The target is a YhcH/YjgK/YiaL family protein from Bacteria, possibly one domain of a longer chain.

Target sequence: MIYDSLVNFCDYLCLHPHFKSVHAFIKENNMAAMAEGKYEVNNQGAFVLISEYNTKEISEGFIECHRKYIDIQILLEGRERIGICNILECKEYPYDPDKDLQKLAGEVSFIKMAPEHFVIFFPRDGHMTQIKCGDFPEKVRKVVFKVPILSLTS

The binder is a minibinder of 69 residues, built mostly from helices.

Starting design: NRELFGMSEEEYQRYANMILKMIREGGEKYYRGIKSEARALIIARALRELYPPEVGEEFLRLWRKYNGQ

Computed backbone of the complex, before any changes:
Amino acid sequence: MIYDSLVNFCDYLCLHPHFKSVHAFIKENNMAAMAEGKYEVNNQGAFVLISEYNTKEISEGFIECHRKYIDIQILLEGRERIGICNILECKEYPYDPDKDLQKLAGEVSFIKMAPEHFVIFFPRDGHMTQIKCGDFPEKVRKVVFKVPILSLTS
Amino acid sequence: NRELFGMSEEEYQRYANMILKMIREGGEKYYRGIKSEARALIIARALRELYPPEVGEEFLRLWRKYNGQ
Repeated sequence: MIYDSLVNFCDYLCLHPHFKSVHAFIKENNMAAMAEGKYEVNNQGAFVLISEYNTKEISEGFIECHRKYIDIQILLEGRERIGICNILECKEYPYDPDKDLQKLAGEVSFIKMAPEHFVIFFPRDGHMTQIKCGDFPEKVRKVVFKVPILSLTS
Repeated sequence: NRELFGMSEEEYQRYANMILKMIREGGEKYYRGIKSEARALIIARALRELYPPEVGEEFLRLWRKYNGQ
């Protein structure tokens, strides 16, 4: 798991050949003005999801991880807490290959996520997202880049 | 690691070699642009989670080379 300021994103480009496509997309698009939906980032399987939601209670959350994609998440508006764990320390439920989703059970440590920052979730990073920071739900606008691990075609 | 990703051994090795090539081709501007040793260590740790150990080791070697370590 990596959490850093967006101004430092260029330092992480060596982690995957498609991270430069993600960086270019961030630089070349006014994501705050884009409608909710799914958008292609490159022609090699990287894409981005733009969504709005209200944050929720911890009791409504679940821990998840992904096997086919690296997540790069950015808040455009609002704030949320994200619960973090290593999947090797969790109970694993069956993996759903169609959704690229595995639910987990275990203890998490929370971080607060704010605008102008990014988080990267690798396959071993269990995460529980969308959790409210204060006593009340908040509206959040979030960008989730999906970078395929298995995309080796140039 | 490759088992978590659902890759064959051949696919994983090709992927790791592509990343290793990208790291070797990064150049002085990129490595010197990473101003923090703490950030360089975070990157190397992330590479070790994703790829064979030599990938993260080569990243650190080059970062230290260009930053006078």

Nothing on this page has been tested in the lab: the structures and the outcomes alike are computed by a prediction model.

The starting design sits on a mostly greasy patch of the target. The centre is the target helix from N8 to P17, flanked by strand residues I2 and D4, a loop around P123 and R124, and the C-terminal tail from I149 to L152. The binder's helix 1 covers P17 and the tail with Y15, M18, I19 and M22. Its helix 3 lies along the target helix, where R39 forms salt bridges with D4 and D11, while I43, A46 and L47 pack against apolar side chains. Two tyrosines add polar anchors: the side chains of Y30 and Y51 hydrogen-bond to the target backbone at D11 and L15. The N-terminal loop, with L4, F5 and M7, reaches I87, P123 and the tail. Each mutant below is compared with the parent, meaning the best design so far.

## I34Y

I34 is a loop residue of the binder that packs against the target's D11. The substitution swaps a compact aliphatic side chain for a larger aromatic one with a hydroxyl.

The mutant is strongly disfavored by the calculation, and the parent stays as it is. This is surprising at the site itself, because Y34 still packs on D11 and adds a hydrogen bond to its backbone. Further away, Y15 loses its contacts with I149 and L152 in the tail. The extra bulk may disturb how the binder sits, but the contacts alone don't settle the cause.

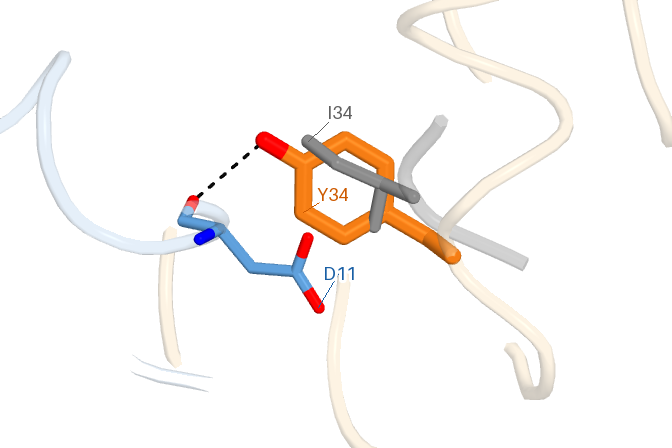
Close-up of I34Y, with the old side chain in gray, the new one in orange and the target's D11 in blue. Each close-up shows one of several predicted models, with close polar atoms joined by dashes; the text follows the consensus of the predictions, so the two can differ.

## L4D

L4 sits in the binder's N-terminal loop and packs on the target's I87, P123 and R124. The substitution replaces a greasy side chain with a short, negatively charged one.

Computed binding barely moves, so L4 is kept. D4 gives up I87 and P123 but forms a salt bridge with R124. The likely reason for the even result is a trade, with apolar contact lost and a charge pair gained in its place.

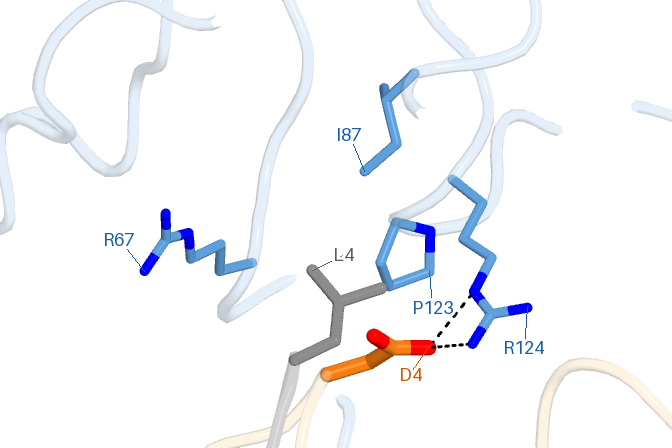
Close-up of L4D, with the target's R67, I87, P123 and R124.

## R39K with L50N

Two helix 3 residues change together. R39 forms salt bridges with the target's D4 and D11 and also packs on N8 and Y12. L50 packs on F122. The substitutions keep the positive charge at position 39 and put a polar amide at position 50.

The double mutant is predicted to be neutral, and neither substitution is carried forward. K39 holds both salt bridges but no longer packs on N8 or Y12, while N50 still touches F122. Keeping the positive charge near two acidic residues probably preserves much of what R39 does. Because the two changes come together, a small gain from one could hide a small loss from the other.

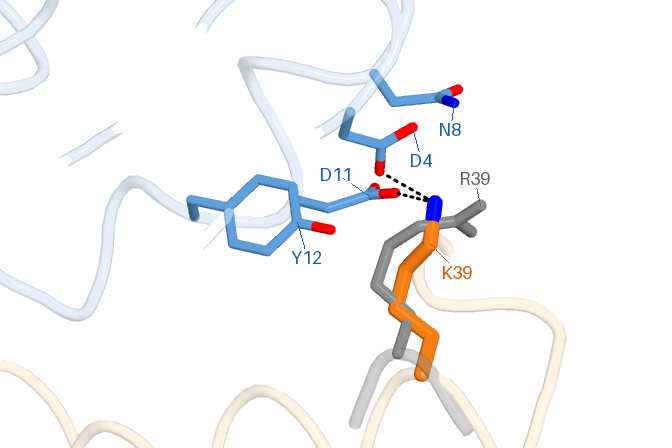
Close-up of R39K, with the target's D4, N8, D11 and Y12.

## I23L with R39F

I23 is in helix 1 and comes only lightly near the target's C14. R39 is again the residue paired with D4 and D11. One substitution reshapes an aliphatic side chain; the other exchanges a charged side chain for an aromatic one.

The pair is expected to hurt, and the parent remains unchanged. L23 now packs on C14, yet F39 finds no steady contact on the target. I34 and I43 also lose their packing on D11. An uncharged ring cannot pair with the two aspartates, which is a plausible reason for the loss, although this mutant doesn't separate the two substitutions.

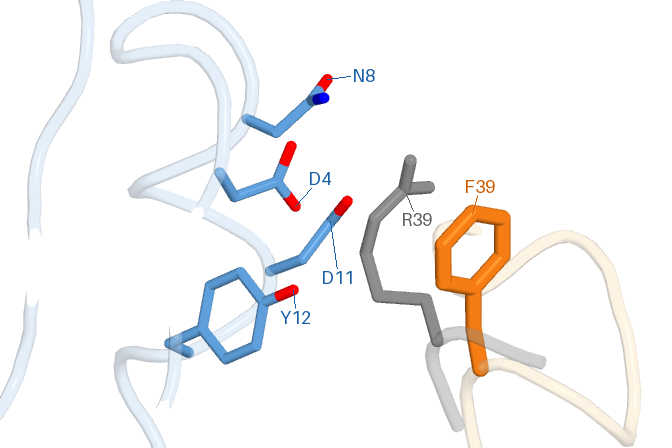
Close-up of R39F, with the target's D4, N8, D11 and Y12.

## Y15A

Y15, in helix 1, hydrogen-bonds through its side chain to the backbone of the target's I149 and packs on I149 and L152. The substitution removes the ring and hydroxyl, leaving a single methyl group.

The calculation favors this mutant, and A15 becomes part of the parent. A15 packs on L150, and so now does I19. M7 reaches S151, and R2 forms a salt bridge with E92. In exchange, N1 loses its hydrogen bond to R124 and M18 its contact with L152. A smaller side chain may let the neighbours settle differently against the tail, which would explain how losing a hydrogen bond can still pay off.

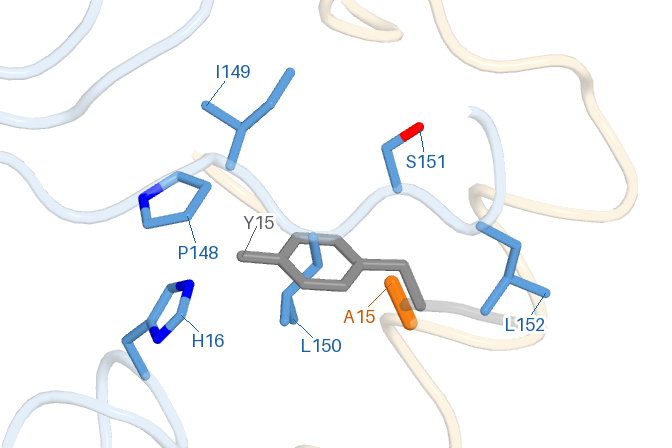
Close-up of Y15A, with the target's H16, P148, I149, L150, S151 and L152.

## R14Q

R14 is next to the new A15 in helix 1 and has no steady contact with the target. The substitution exchanges a long charged side chain for a shorter neutral one that is still polar.

The effect is predicted to be neutral, and R14 stays. Q14 has no steady contact either, which fits a position that does little at the interface. Elsewhere, L4 and M22 pick up contacts with R124 and H16, while the salt bridge from R2 to E92 disappears.

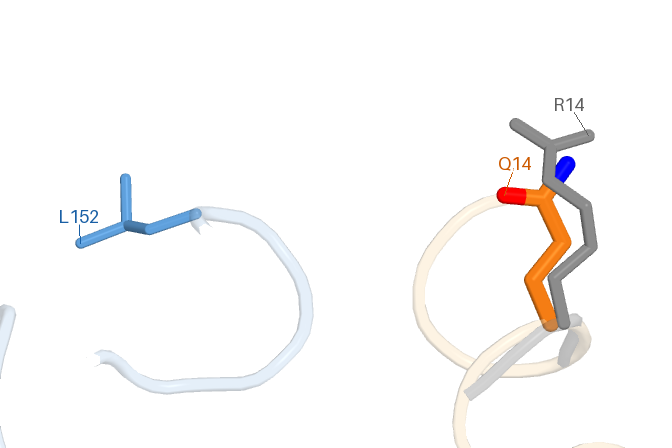
Close-up of R14Q, with the target's L152.

## I19Y

I19 is in helix 1, and in the parent it packs on L150 of the target's tail. The substitution puts a much larger aromatic side chain, carrying a hydroxyl, in its place.

Computed binding goes down sharply, and I19 is retained. The new residue does not lack contacts: Y19 packs on L15, P17 and L150 and hydrogen-bonds to the backbone of L15. Yet A15 lets go of L150, Y30 no longer packs on D11, and the salt bridge from R2 to E92 is gone. The ring is probably too large for this spot and displaces its neighbours.

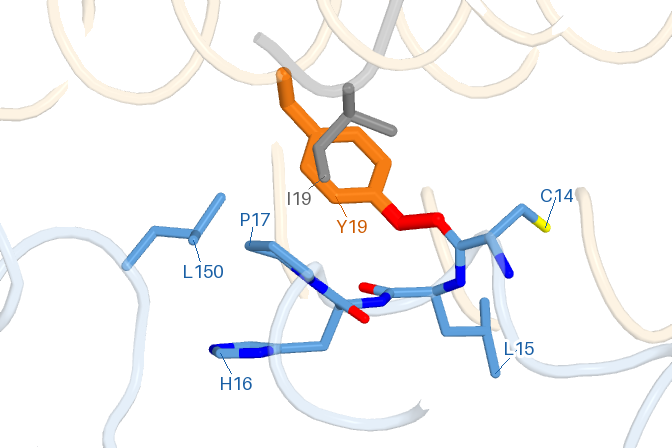
Close-up of I19Y, with the target's C14, L15, H16, P17 and L150.

## L47I with F59L

L47, in helix 3, packs on the target's L15. F59, in helix 4, packs on C14. Both substitutions keep the side chains apolar, but the second trades an aromatic ring for a smaller aliphatic group.

Together they are predicted to be deleterious, and the parent keeps L47 and F59. I47 still packs on L15, whereas L59 comes only loosely near C14. The N-terminal loop also shifts: F5 gains I149 and L150, while M7 loses S151 and R2 loses E92. The weaker reach of the smaller side chain at position 59 may contribute, but the two effects cannot be told apart.

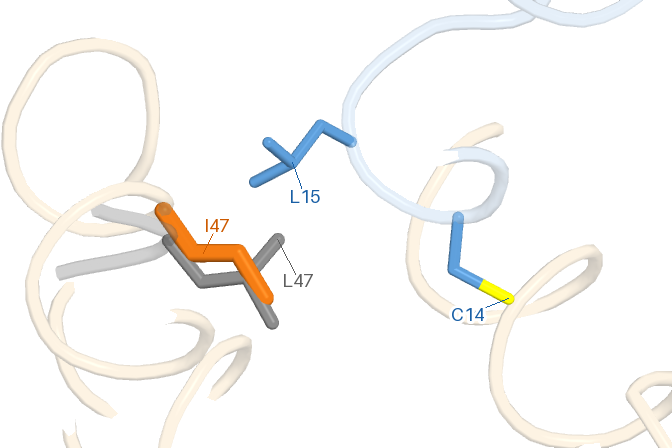
Close-up of L47I, with the target's C14 and L15.

## R14K

Position 14 changes again, still starting from an arginine without a steady target contact. This substitution keeps the positive charge on a different side chain.

The calculation sees essentially no difference, so R14 stays in the parent. K14 now packs on L152, but that contact brings no visible benefit. The apolar part of a lysine can rest on a leucine, though the charged end gains no partner there.

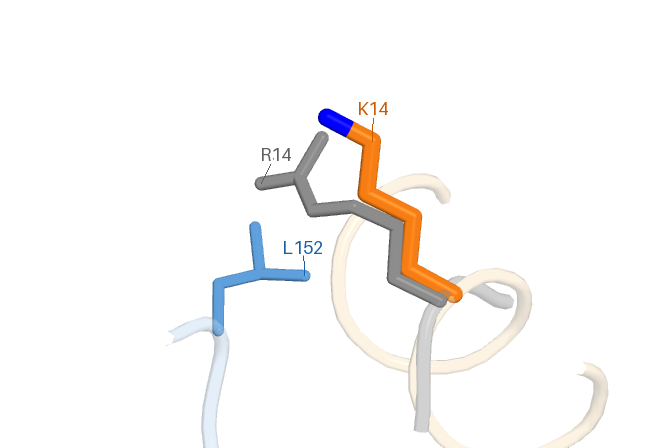
Close-up of R14K, with the target's L152.

## R14Q with M18F

The glutamine at position 14 returns, this time alongside a change one helical turn later. M18 comes only lightly near the target's P17 and L150. Its substitution replaces a flexible apolar side chain with an aromatic ring.

The double mutant is predicted to be beneficial, and both Q14 and F18 enter the parent. F18 packs on P17 and L152, while Q14 lies loosely near L152 and T153. F5 also packs on I149, E11 on T153 and L50 on I70. Since R14Q alone makes no difference in the same parent, M18F probably matters more, perhaps because an aromatic ring suits a proline and a leucine. M18F has not been tried by itself, so a joint effect remains possible.

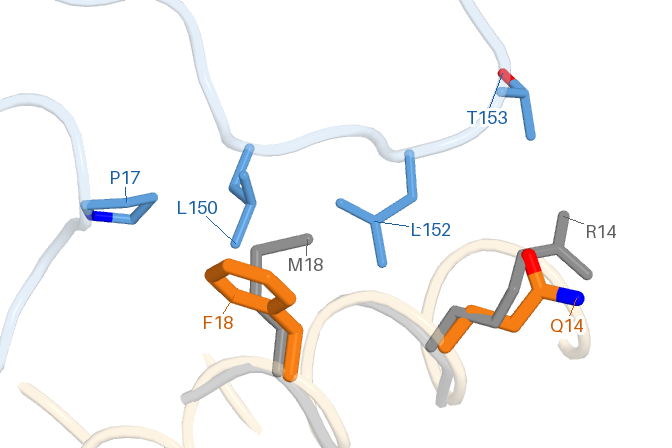
Close-up of M18F and R14Q, with the target's P17, L150, L152 and T153.

## I19V

I19 still packs on L150. Valine is also a branched aliphatic residue, only slightly smaller than isoleucine.

Even so, the substitution is expected to hurt badly, and I19 remains. V19 comes only loosely near C14 and P17 and no longer packs on L150. M7 moves from S151 to L150, and E11 loses T153. The shorter side chain probably leaves the contact with the tail unfilled, although the size of the drop is more than the contacts would suggest.

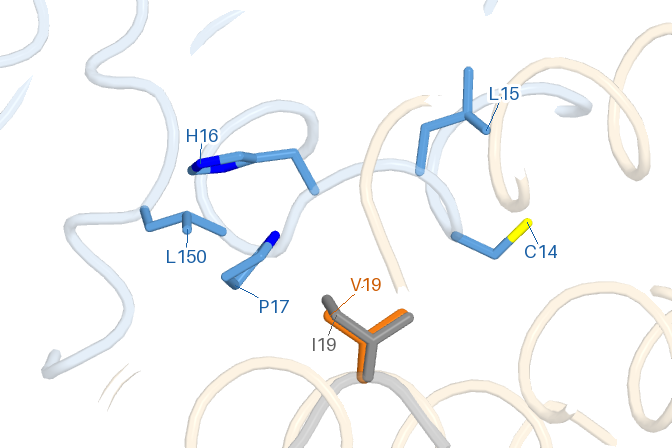
Close-up of I19V, with the target's C14, L15, H16, P17 and L150.

## F5R

F5, in the N-terminal loop, packs on the target's P123 and I149. The substitution replaces an aromatic, apolar side chain with a long, positively charged one.

This mutant is disfavored by the calculation, and F5 is kept. R5 loses both apolar contacts and ends up only loosely near R67, which is also positively charged. A charged side chain is a poor replacement for a ring among apolar neighbours, and the nearby arginine offers it no opposite charge.

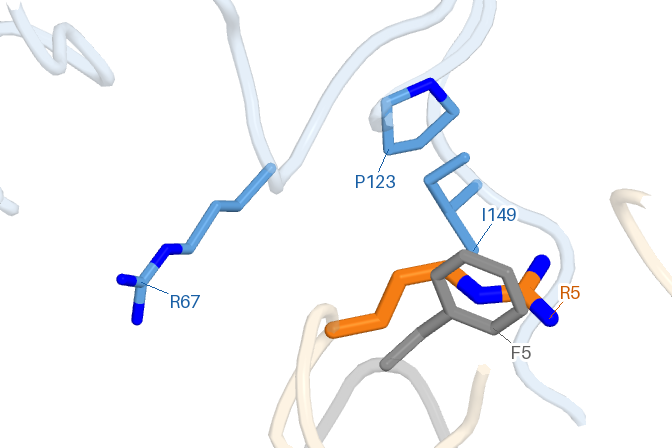
Close-up of F5R, with the target's R67, P123 and I149.

## M22Y

M22, in helix 1, packs on the target's C14 and P17. The substitution brings in an aromatic ring with a hydroxyl.

Computed binding is about level with the parent, which keeps M22. Y22 packs on the same two residues, and the only listed loss is I42's contact with I2. Either side chain seems able to cover this apolar spot.

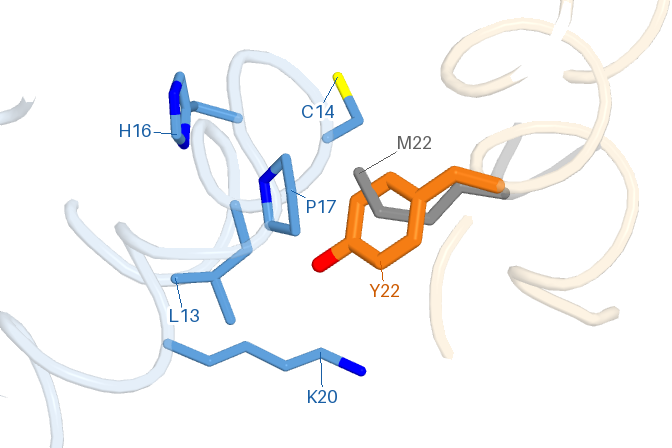
Close-up of M22Y, with the target's L13, C14, H16, P17 and K20.

## I19L with I43A

I19 packs on L150, and I43, in helix 3, packs on D11 and Y12. The first substitution keeps the size of the side chain but changes its branching. The second cuts an isoleucine back to a methyl group.

Together they are predicted to be strongly deleterious, and neither is carried forward. L19 and A43 each lie near several target residues but pack firmly on none. Y30's hydrogen bond moves from the backbone of D11 to that of C14, and R39 loses its salt bridge with D4. Less apolar bulk at position 43 is one likely factor, but the blame cannot be divided.

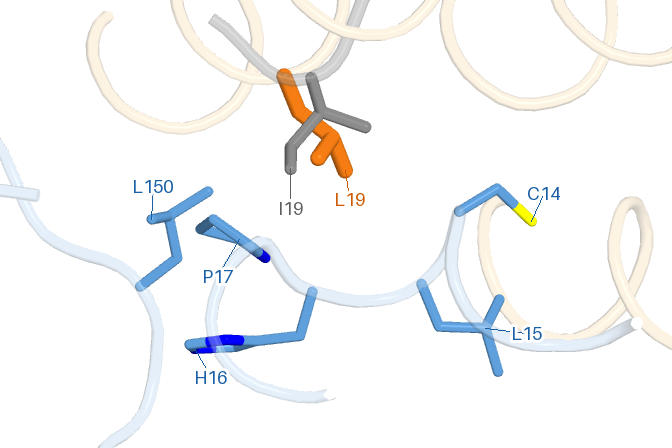
Close-up of I19L, with the target's C14, L15, H16, P17 and L150.

## G26M

G26 is in helix 1 and, having no side chain, makes no steady contact with the target. The substitution adds a long, flexible apolar side chain.

This mutant is favored by the calculation, and M26 joins the parent. It packs on L13 and C14, and L47 gains a contact with C14 as well. R39 loses its packing on Y12, and I42 loses I2. The likely gain is apolar contact where the glycine offers none.

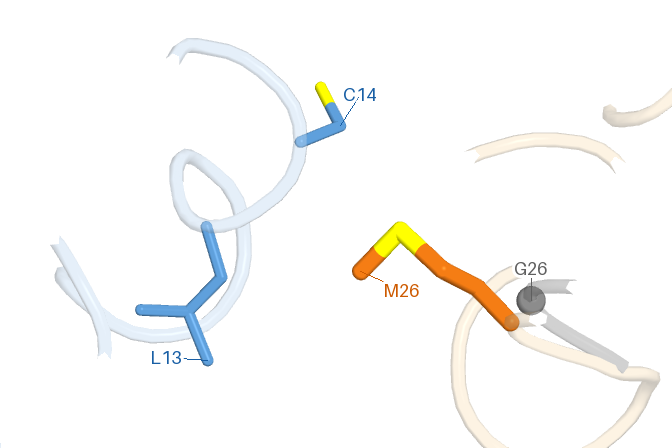
Close-up of G26M, with the target's L13 and C14.

## M26F

The newly placed M26 packs on L13 and C14. The substitution exchanges it for an aromatic ring of comparable bulk.

No real change is predicted, and M26 is retained. F26 packs on the same two residues, while Y30 stops packing on C14 and R39 on D11. Both side chains are large and apolar, which probably explains why they perform alike.

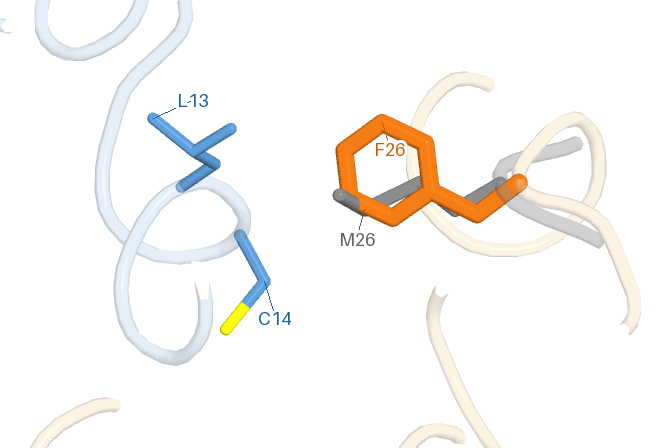
Close-up of M26F, with the target's L13 and C14.

## R39A

R39 forms salt bridges with D4 and D11 and packs on N8 and D11. Here it is cut back to a methyl group, with no other substitution in the mutant.

Computed binding goes down, and R39 stays in the parent. A39 has no steady contact with the target. R2 also leaves R67 and E92, while N1 regains a hydrogen bond to R124 and L4 packs on R67 and P123. Losing the positive charge opposite two aspartates is the simplest explanation.

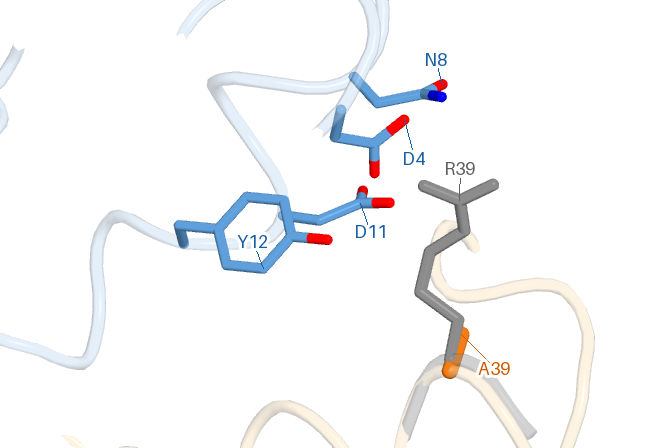
Close-up of R39A, with the target's D4, N8, D11 and Y12.

## Y51K

Y51 is a loop residue whose side chain hydrogen-bonds to the backbone of the target's L15. The substitution replaces it with a flexible, positively charged side chain.

The calculation disfavors this mutant strongly, and Y51 is kept. K51 makes no steady contact with the target. Elsewhere R2 moves from R67 to I87, M7 loses S151 and A46 loses I2, although R39 packs on Y12 and I42 on I2 again. The lost hydrogen bond is a likely contributor.

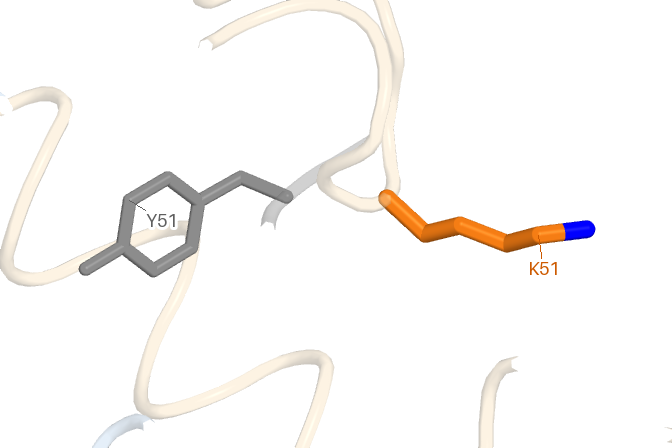
Close-up of Y51K, with the old binder laid onto the new pose and no target residue close enough to be drawn.

## The final design

The best design overall is the parent that carries R14Q, Y15A, M18F and G26M. Its predicted binding is much better than that of the starting design, and the model is confident in its interface.

Final design: NRELFGMSEEEYQQAANFILKMIREMGEKYYRGIKSEARALIIARALRELYPPEVGEEFLRLWRKYNGQ

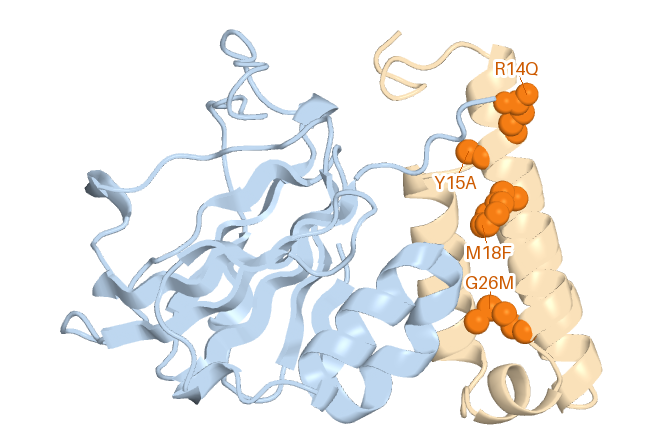
The whole final complex, with the target in pale blue, the binder in pale orange and the side chains that differ from the start as orange spheres.

## What this target wants from a binder

The predictions favor a binder that lays apolar side chains along the target helix from D11 to P17 and against the tail from I149 to L152, with a few well-placed polar anchors.

Position 19 is the most sensitive one tried more than once. Isoleucine is favored there: tyrosine and valine each cost a lot, and leucine does badly too, though only in company with I43A. Beside it, a small alanine at position 15 is preferred to tyrosine. Phenylalanine at 18 looks good against P17 and L152, with the caveat that it arrives with R14Q. Position 14 itself is tolerant.

Over L13 and C14, position 26 wants a large apolar side chain, and methionine and phenylalanine serve about equally. Position 22 accepts methionine or tyrosine. At position 5, an aromatic ring is favored over a positive charge.

Position 39 calls for a positive charge facing D4 and D11. Alanine there is expected to hurt, phenylalanine does poorly alongside I23L, and lysine appears acceptable, though it was tried only together with L50N. Y51 is best left in place for its hydrogen bond to the backbone of L15, at least in preference to lysine.

What to avoid is a charged side chain in an apolar contact with no opposite charge nearby, and extra bulk where the fit is already close. I34Y and I19Y both gain a hydrogen bond and are still predicted to be much worse, so a new contact is not proof of a better design.